# Tuning a minibinder against a bacterial DUF2489 domain-containing protein

Target, a bacterial DUF2489 domain-containing protein: MSDDAIKLATKLLESDEDYLDNVIGLWRIGNNKYEQCWDTEFHVFGVIESDTDHLPLKHVRANCSPEFLAKVDKELAETIEFYRAEVISACNTILNQLKNV

Starting binder: VNLAPLSYNEKGYFRVVAEVLRKGRERGDDPAEVAALLTRIARLFRALIDDPNDEDARRALRELLEEFFDR

Modelled complex:
Amino acid sequence: MSDDAIKLATKLLESDEDYLDNVIGLWRIGNNKYEQCWDTEFHVFGVIESDTDHLPLKHVRANCSPEFLAKVDKELAETIEFYRAEVISACNTILNQLKNV
Amino acid sequence: VNLAPLSYNEKGYFRVVAEVLRKGRERGDDPAEVAALLTRIARLFRALIDDPNDEDARRALRELLEEFFDR
């Protein structure tokens, strides 16, 4: 549980590779940790999950045409920049909490 | 934004937050005003989760959202 959160938060701070899969992973961890997440360090991941539920995760992308992927990747890049400050803040909060245990 | 199928639960809350943030950015709304609106929205959603029959909270939430999105 804690090792997965450290890994995913670190990946989001390091690169945009697998962004949605990493965000969804952290959202699931938050839902397993708390009864509800809207006052938690996982809040932004829930917002992103709701804002991006029409975009393909990694396992779906293999079945998408290059033309479709170009469209969704442009939308994804804009979404990544839209939430960047909040995602960085949430990831740092998560990492700091796990170090202070 | 179509508010008629709004679910008064956690999923509905996060959908509304995403839509408010997007609309506020699109219109160039003052970020501080958007943040204050989201605080009120969160409080009203919690009230409705605690008491789904709170008709005053339901009305207040829908009026707040209609005012914001129809601005």
């Amino acid at each position: 549980m804690s090792d997965d959160a450290i890994k995913l938060a670190t990946k989001l701070l390091e690169s945009d590779e697998d962004y949605l899969d990493n965000v969804i992973g952290l959202w699931r961890i938050g839902n397993n940790k708390y009864e509800q997440c809207w006052d938690t360090e996982f809040h932004v991941f829930g917002v992103i999950e709701s804002d991006t539920d029409h975009l393909p995760l990694k396992h779906v992308r293999a079945n998408c045409s290059p033309e479709f992927l170009a469209k969704v990747d442009k939308e994804l890049a804009e979404t990544i920049e839209f939430y960047r400050a909040e995602v960085i803040s949430a990831c740092n909060t998560i990492l700091n909490q796990l170090k202070n245990v | 934004v179509n508010l008629a199928p709004l679910s008064y639960n956690e999923k509905g809350y996060f959908r509304v937050v995403a839509e408010v943030l997007r609309k506020g950015r699109e219109r160039g709304d003052d970020p501080a005003e958007v943040a204050a609106l989201l605080t009120r929205i969160a409080r009203l959603f919690r009230a409705l989760i605690d008491d789904p029959n709170d008709e005053d909270a339901r009305r207040a939430l829908r009026e707040l959202l209609e005012e914001f999105f129809d601005r």

All structures and binding effects described here are computed, not measured.

## Around the target's W38 and F82

The first design changes Y to V at position 13, F to Q at 14 and R to L at 25, all in the binder's first helix: probably a much worse binder. No reliable complex is predicted. In the starting binder, Y13 and F14 lie against the target's W38 and H43, F14 also reaches W27, G46 and V47, and R25 rests on target F82. Stripping aromatic rings from that largely nonpolar patch is a plausible cause.

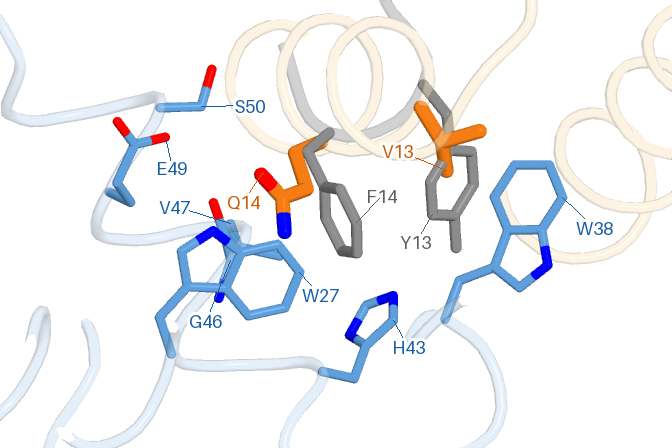
Substitutions F to Q at 14 and Y to V at 13, overlaid on the parent's pose near target W38, H43 and V47, with old side chains gray, new ones orange and target residues blue. Here and below, any dashes link polar atoms that lie close in one sampled model; the discussion ignores those that don't recur across predictions.

With R to A at position 25 and, in the second helix, A to K at 42, predicted binding improves. Alanine still touches target F82, so that contact does not need a long side chain. Binder A42 had no stable partner, whereas lysine forms a salt bridge with target D39 and hydrogen bonds to the W38 backbone. Binder R22 also gains a salt bridge to target E78. Either substitution could be responsible, and both enter the parent sequence.

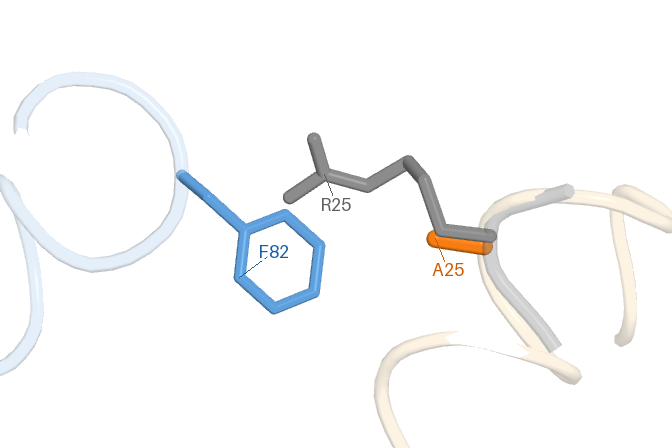
R to A at position 25, beside target F82.

If we apply E to Q at position 10, F to Y at 14 and K to E at 42, binding is expected to drop sharply. Binder Q10 trades a hydrogen bond to the target's C37 backbone for contact with W38, while Y14 loses C37 and W38. The likeliest problem is position 42, where a negative charge now faces target D39 in place of the salt bridge.

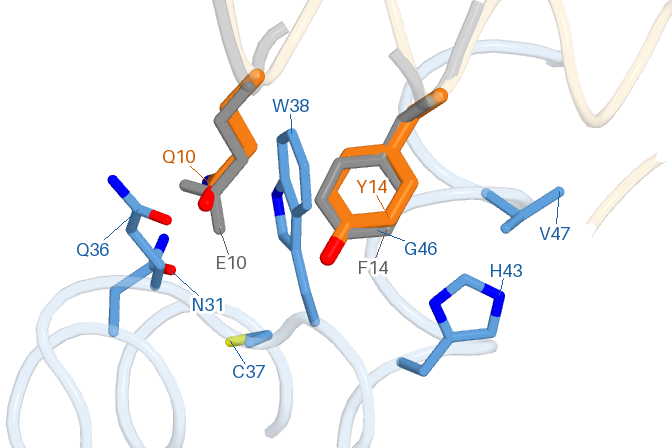
F to Y at 14 and E to Q at 10, near target C37, W38 and H43.

Against the same parent sequence, the computed outcome for E to R at position 10, F to P at 14 and I to K at 49 is a large loss. Proline only grazes the surface that phenylalanine covered and, lacking an amide hydrogen, may distort the helix. Binder K49 lies against target Q36, giving up isoleucine's contact with W38. Both helices thus loosen their hold on that tryptophan.

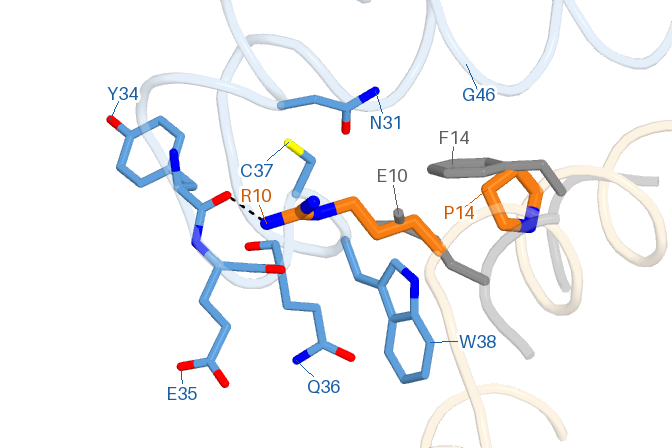
F to P at 14 and E to R at 10, near target E35, C37 and W38.

## The first helix along target V47, S50 and D51

Changing R to M at position 15, V to A at 17 and K to R at 42 is a predicted loss for binding. Methionine cannot replace the salt bridge from binder R15 to target D53, and alanine hardly reaches target V47, which valine covered. Binder R42 keeps the bridge to target D39, though not the hydrogen bond to the W38 backbone, so the other substitutions look more costly.

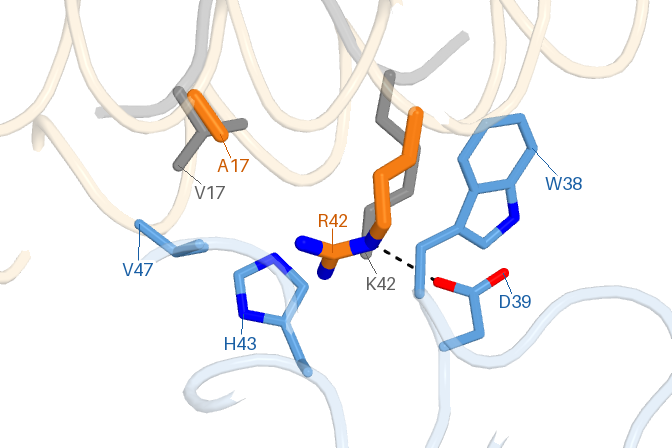
K to R at 42 and V to A at 17, with target W38, D39, H43 and V47.

Compared with the parent sequence, the binder carrying Y to I at position 13, F to L at 14 and R to M at 15 shows a large loss of predicted affinity. It finds no convincing placement. The replacements are all hydrophobic, so greasiness alone seems insufficient: they offer neither flat rings for target W38, a hydroxyl for H43, nor a charge for D53.

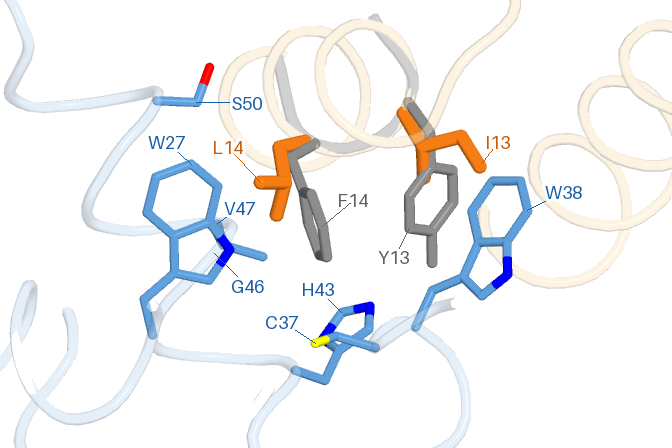
F to L at 14 and Y to I at 13, overlaid on the parent's pose near target W38, H43 and V47.

Next come R to Q at position 15, R to V at 22 and R to K at 46: probably a far weaker binder, with no dependable modelled complex. In the parent sequence these arginines all meet target carboxylates, R15 at D53, R22 at D51 and E78, and R46 at D39. Only lysine retains the charge, which suggests a poorer match to this acidic surface.

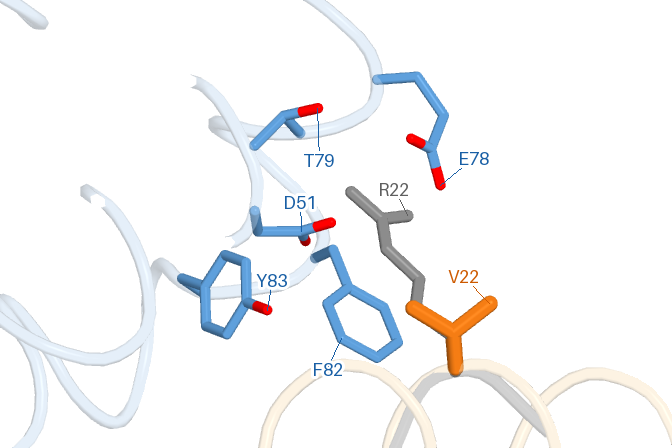
R to V at 22, overlaid on the parent's pose near target D51, E78, T79 and F82.

For the design with L to V at position 3, E to T at 10 and F to Y at 14, predicted binding improves. Binder V3 sits in a loop with no lasting target contact. T10 leans on target W38 where glutamate bonded to the C37 backbone, and Y14 keeps W38, G46 and V47 but loses C37 and H43. Removing a negative charge near an acidic target may help. Tyrosine is evidently acceptable at 14, so its earlier poor showing probably reflects its companions. All three substitutions join the parent sequence.

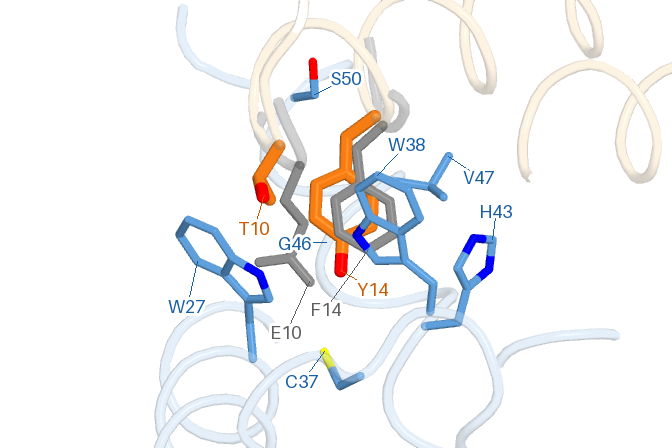
F to Y at 14 and E to T at 10, near target C37, W38, G46 and V47.

## The target's F82 and E86 patch

If T to E at position 10 and L to E at 21 are applied, modelled binding falls steeply. Binder E10 only brushes target W38, where threonine sat against it. E21 still touches target F82, as leucine did, but brings a carboxylate close to target E86. Repulsion there is a reasonable explanation, although binder Y13 and K42 also lose hydrogen bonds to the target.

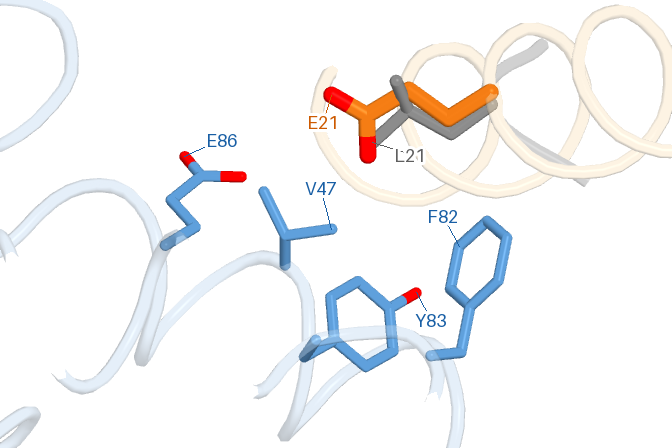
L to E at 21, with target V47, F82, Y83 and E86.

Relative to the parent sequence, the predicted outcome for R to K at position 15, L to R at 21 and I to V at 41 is about even. Binder K15 preserves the links to target S50 and D53, and position 41 stays off the interface. R21 keeps target F82 and adds a salt bridge to E86. The contacts do not explain why this brings no gain, and the parent sequence stands.

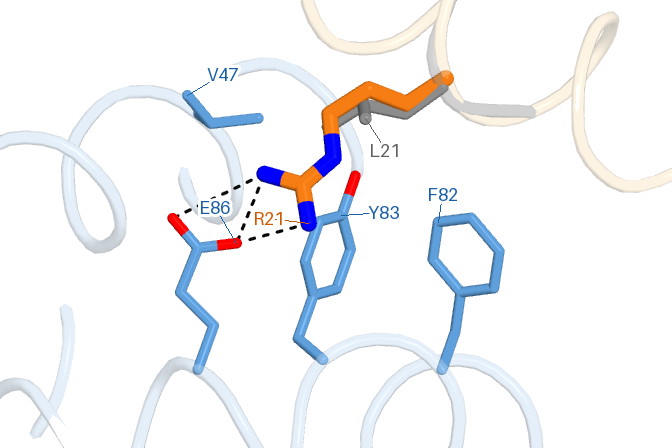
L to R at 21, with target V47, F82, Y83 and E86.

Changing R to Y at position 15, L to W at 21 and R to L at 46 is a large predicted loss, leaving no well-defined complex. The binder gives up the charge that met target D53 and the arginine that lay against W38. Tryptophan may also be too bulky for leucine's place beside target F82, but these effects cannot be separated.

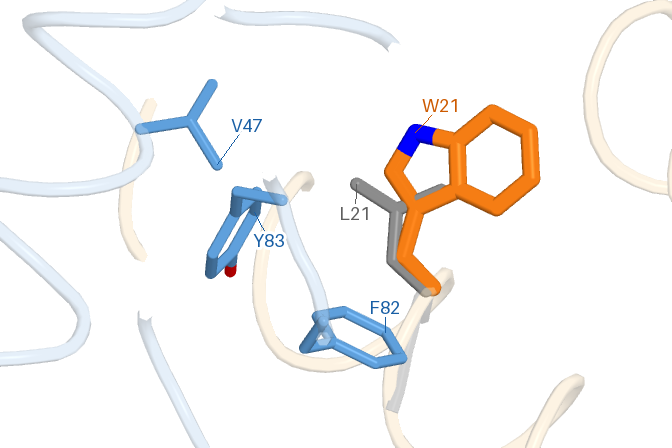
L to W at 21, overlaid on the parent's pose near target V47, F82 and Y83.

## The middle of the interface

Compared with the parent sequence, the binder carrying Y to M at position 13, Y to Q at 14 and V to Y at 17 shows much lower predicted affinity. Its placement is uncertain. Both rings facing target W38 are gone again, and a new ring at 17 does not compensate, perhaps because the space against target V47 suits a compact valine.

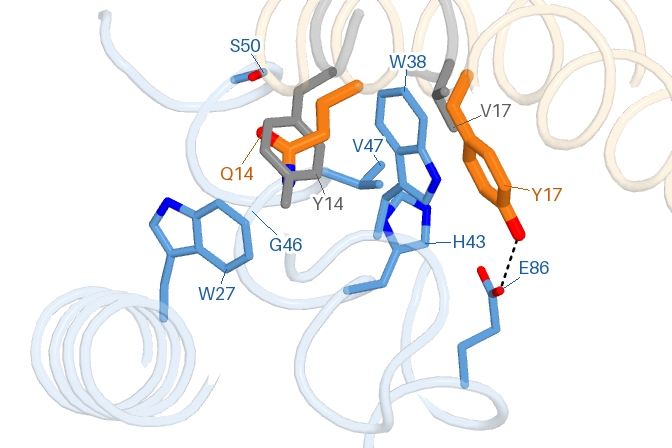
Y to Q at 14 and V to Y at 17, near target W38, H43 and V47.

Another design takes T to W at position 10, A to K at 18 and K to R at 42: probably a much poorer binder, with no trustworthy predicted pose. Binder T10 and A18 are small residues lying against target W38 and D51, respectively. Lysine might seem a good partner for that aspartate, but there may be no room for it, or for tryptophan at 10.

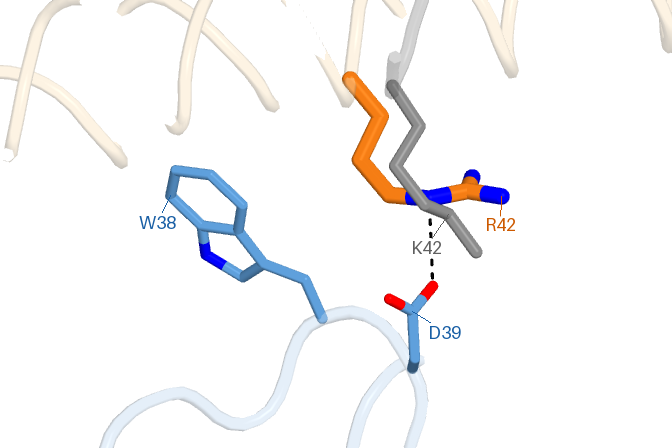
K to R at 42, beside target W38 and D39.

With R to K at position 15, K to L at 42 and R to M at 46, predicted binding deteriorates badly, and the binder has no settled position. Lysine at 15 has already kept the bridge to target D53 in another design, so suspicion falls on the second helix. Leucine and methionine could still cover target W38, but they leave neither position charged beside D39.

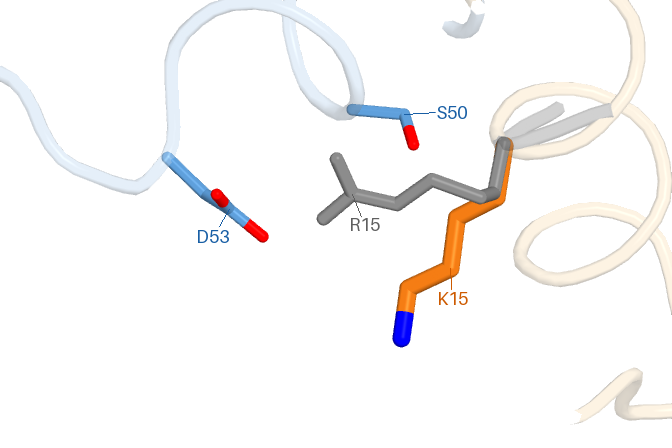
R to K at 15, overlaid on the parent's pose near target S50 and D53.

If we introduce K to Q at position 11, V to E at 17 and L to A at 21, binding is expected to fall a long way. No clear complex emerges. Binder K11 only skimmed target S50 and D53, whereas V17 and L21 covered V47 and F82. Placing a carboxylate against the target's valine while shortening the neighbouring leucine probably undoes that hydrophobic stretch.

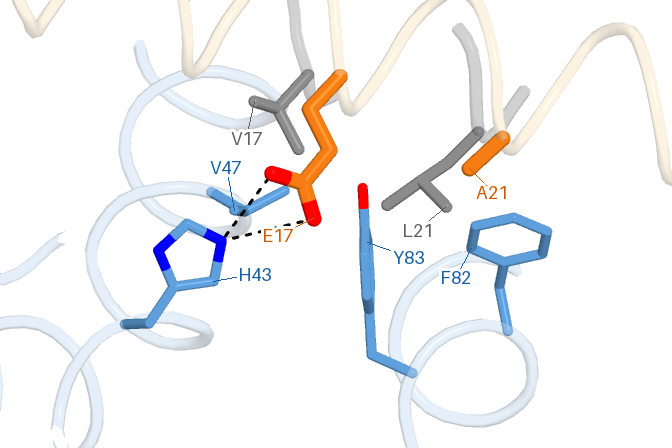
V to E at 17 and L to A at 21, with target H43, V47, F82 and Y83.

## The flanks at target E86 and D39

Against the parent sequence, the computed outcome for V to L at position 1, P to N at 5 and L to R at 21 is a gain. The two loop positions make no steady contact before or after. Where leucine touched only target F82, arginine lies along F82 and Y83 and pairs with E86. That is the visible explanation, though R21 gave no net gain with different companions and the loop may contribute indirectly. All three substitutions are carried forward.

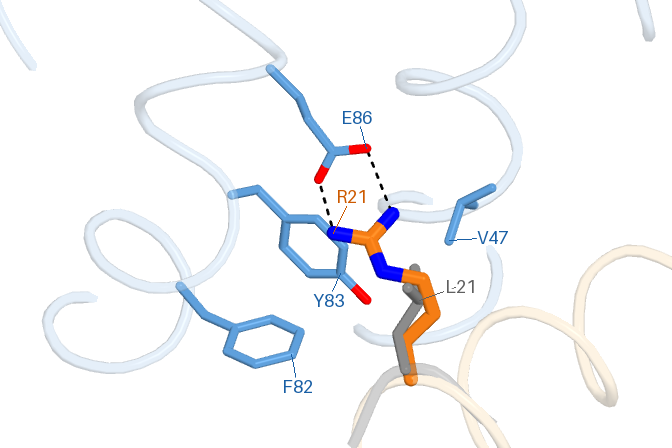
L to R at 21, among target V47, F82, Y83 and E86.

Changing R to L at position 21, K to P at 42 and A to R at 47 is a predicted loss. Leucine retains target F82 but surrenders Y83 and E86. Proline drops the bridge to target D39, scarcely meets W38 and may strain the second helix. Binder R47, like the alanine it replaces, finds no stable target partner, so its charge apparently cannot make up for those removed.

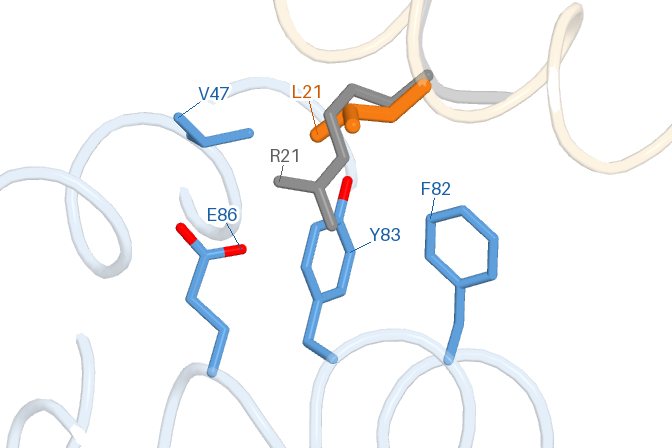
R to L at 21, with target V47, F82, Y83 and E86.

Compared with the parent sequence, the binder carrying K to L at position 11 and R to N at 46 shows a large loss of predicted affinity. Position 11 merely exchanges a glancing contact with target S50 for one with W27. Binder N46 hydrogen bonds to target Q36 and W38, but loses arginine's packing against W38 and its salt bridge to D39. Hydrogen bonds from a short, neutral side chain seem a poor substitute.

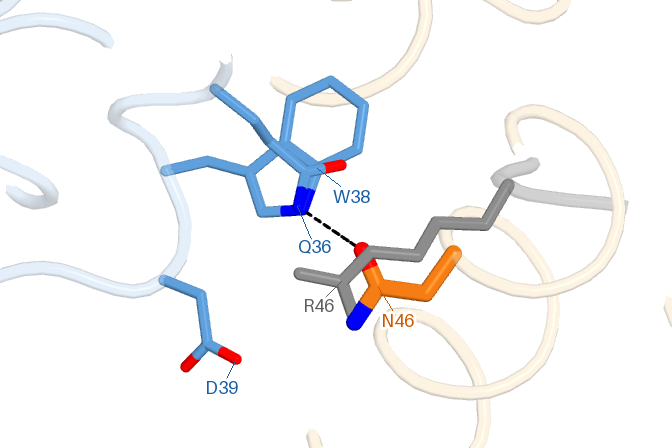
R to N at 46, with target Q36, W38 and D39.

## The whole interface

The best design combines L1, V3, N5, T10, Y14, R21, A25 and K42. Its interface is confidently modelled, and it is predicted to bind far better than the starting binder.

Final sequence: LNVANLSYNTKGYYRVVAEVRRKGAERGDDPAEVAALLTRIKRLFRALIDDPNDEDARRALRELLEEFFDR

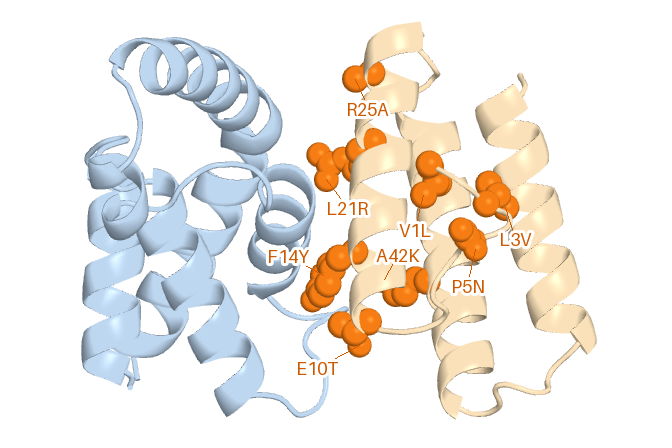
The final complex, with the target pale blue, the binder pale orange and side chains that differ from the start shown as orange spheres.

The predictions favor a binder that surrounds the target's W38 from both helices, using T10, Y13 and Y14 on the first and K42, F45, R46 and I49 on the second. Positions 13 and 14 appear to need aromatic rings, with tyrosine at 13 bonding to target H43 and either phenylalanine or tyrosine at 14 covering G46 and V47. Compact nonpolar residues suit binder positions 17 and 18, and alanine suffices at 25.

Around that core, the predictions favor long, positive side chains that reach the target's carboxylates: binder 15 to D53, 22 to D51, 42 and 46 to D39, and 21 to E86, where arginine also covers F82 and Y83. They disfavor acidic residues at 17, 21 or 42, proline at 14 or 42, bulk at 17 or 18, and removal of the central rings or the surrounding charges. Because every design changes several residues, these preferences are inferences from combinations rather than isolated effects.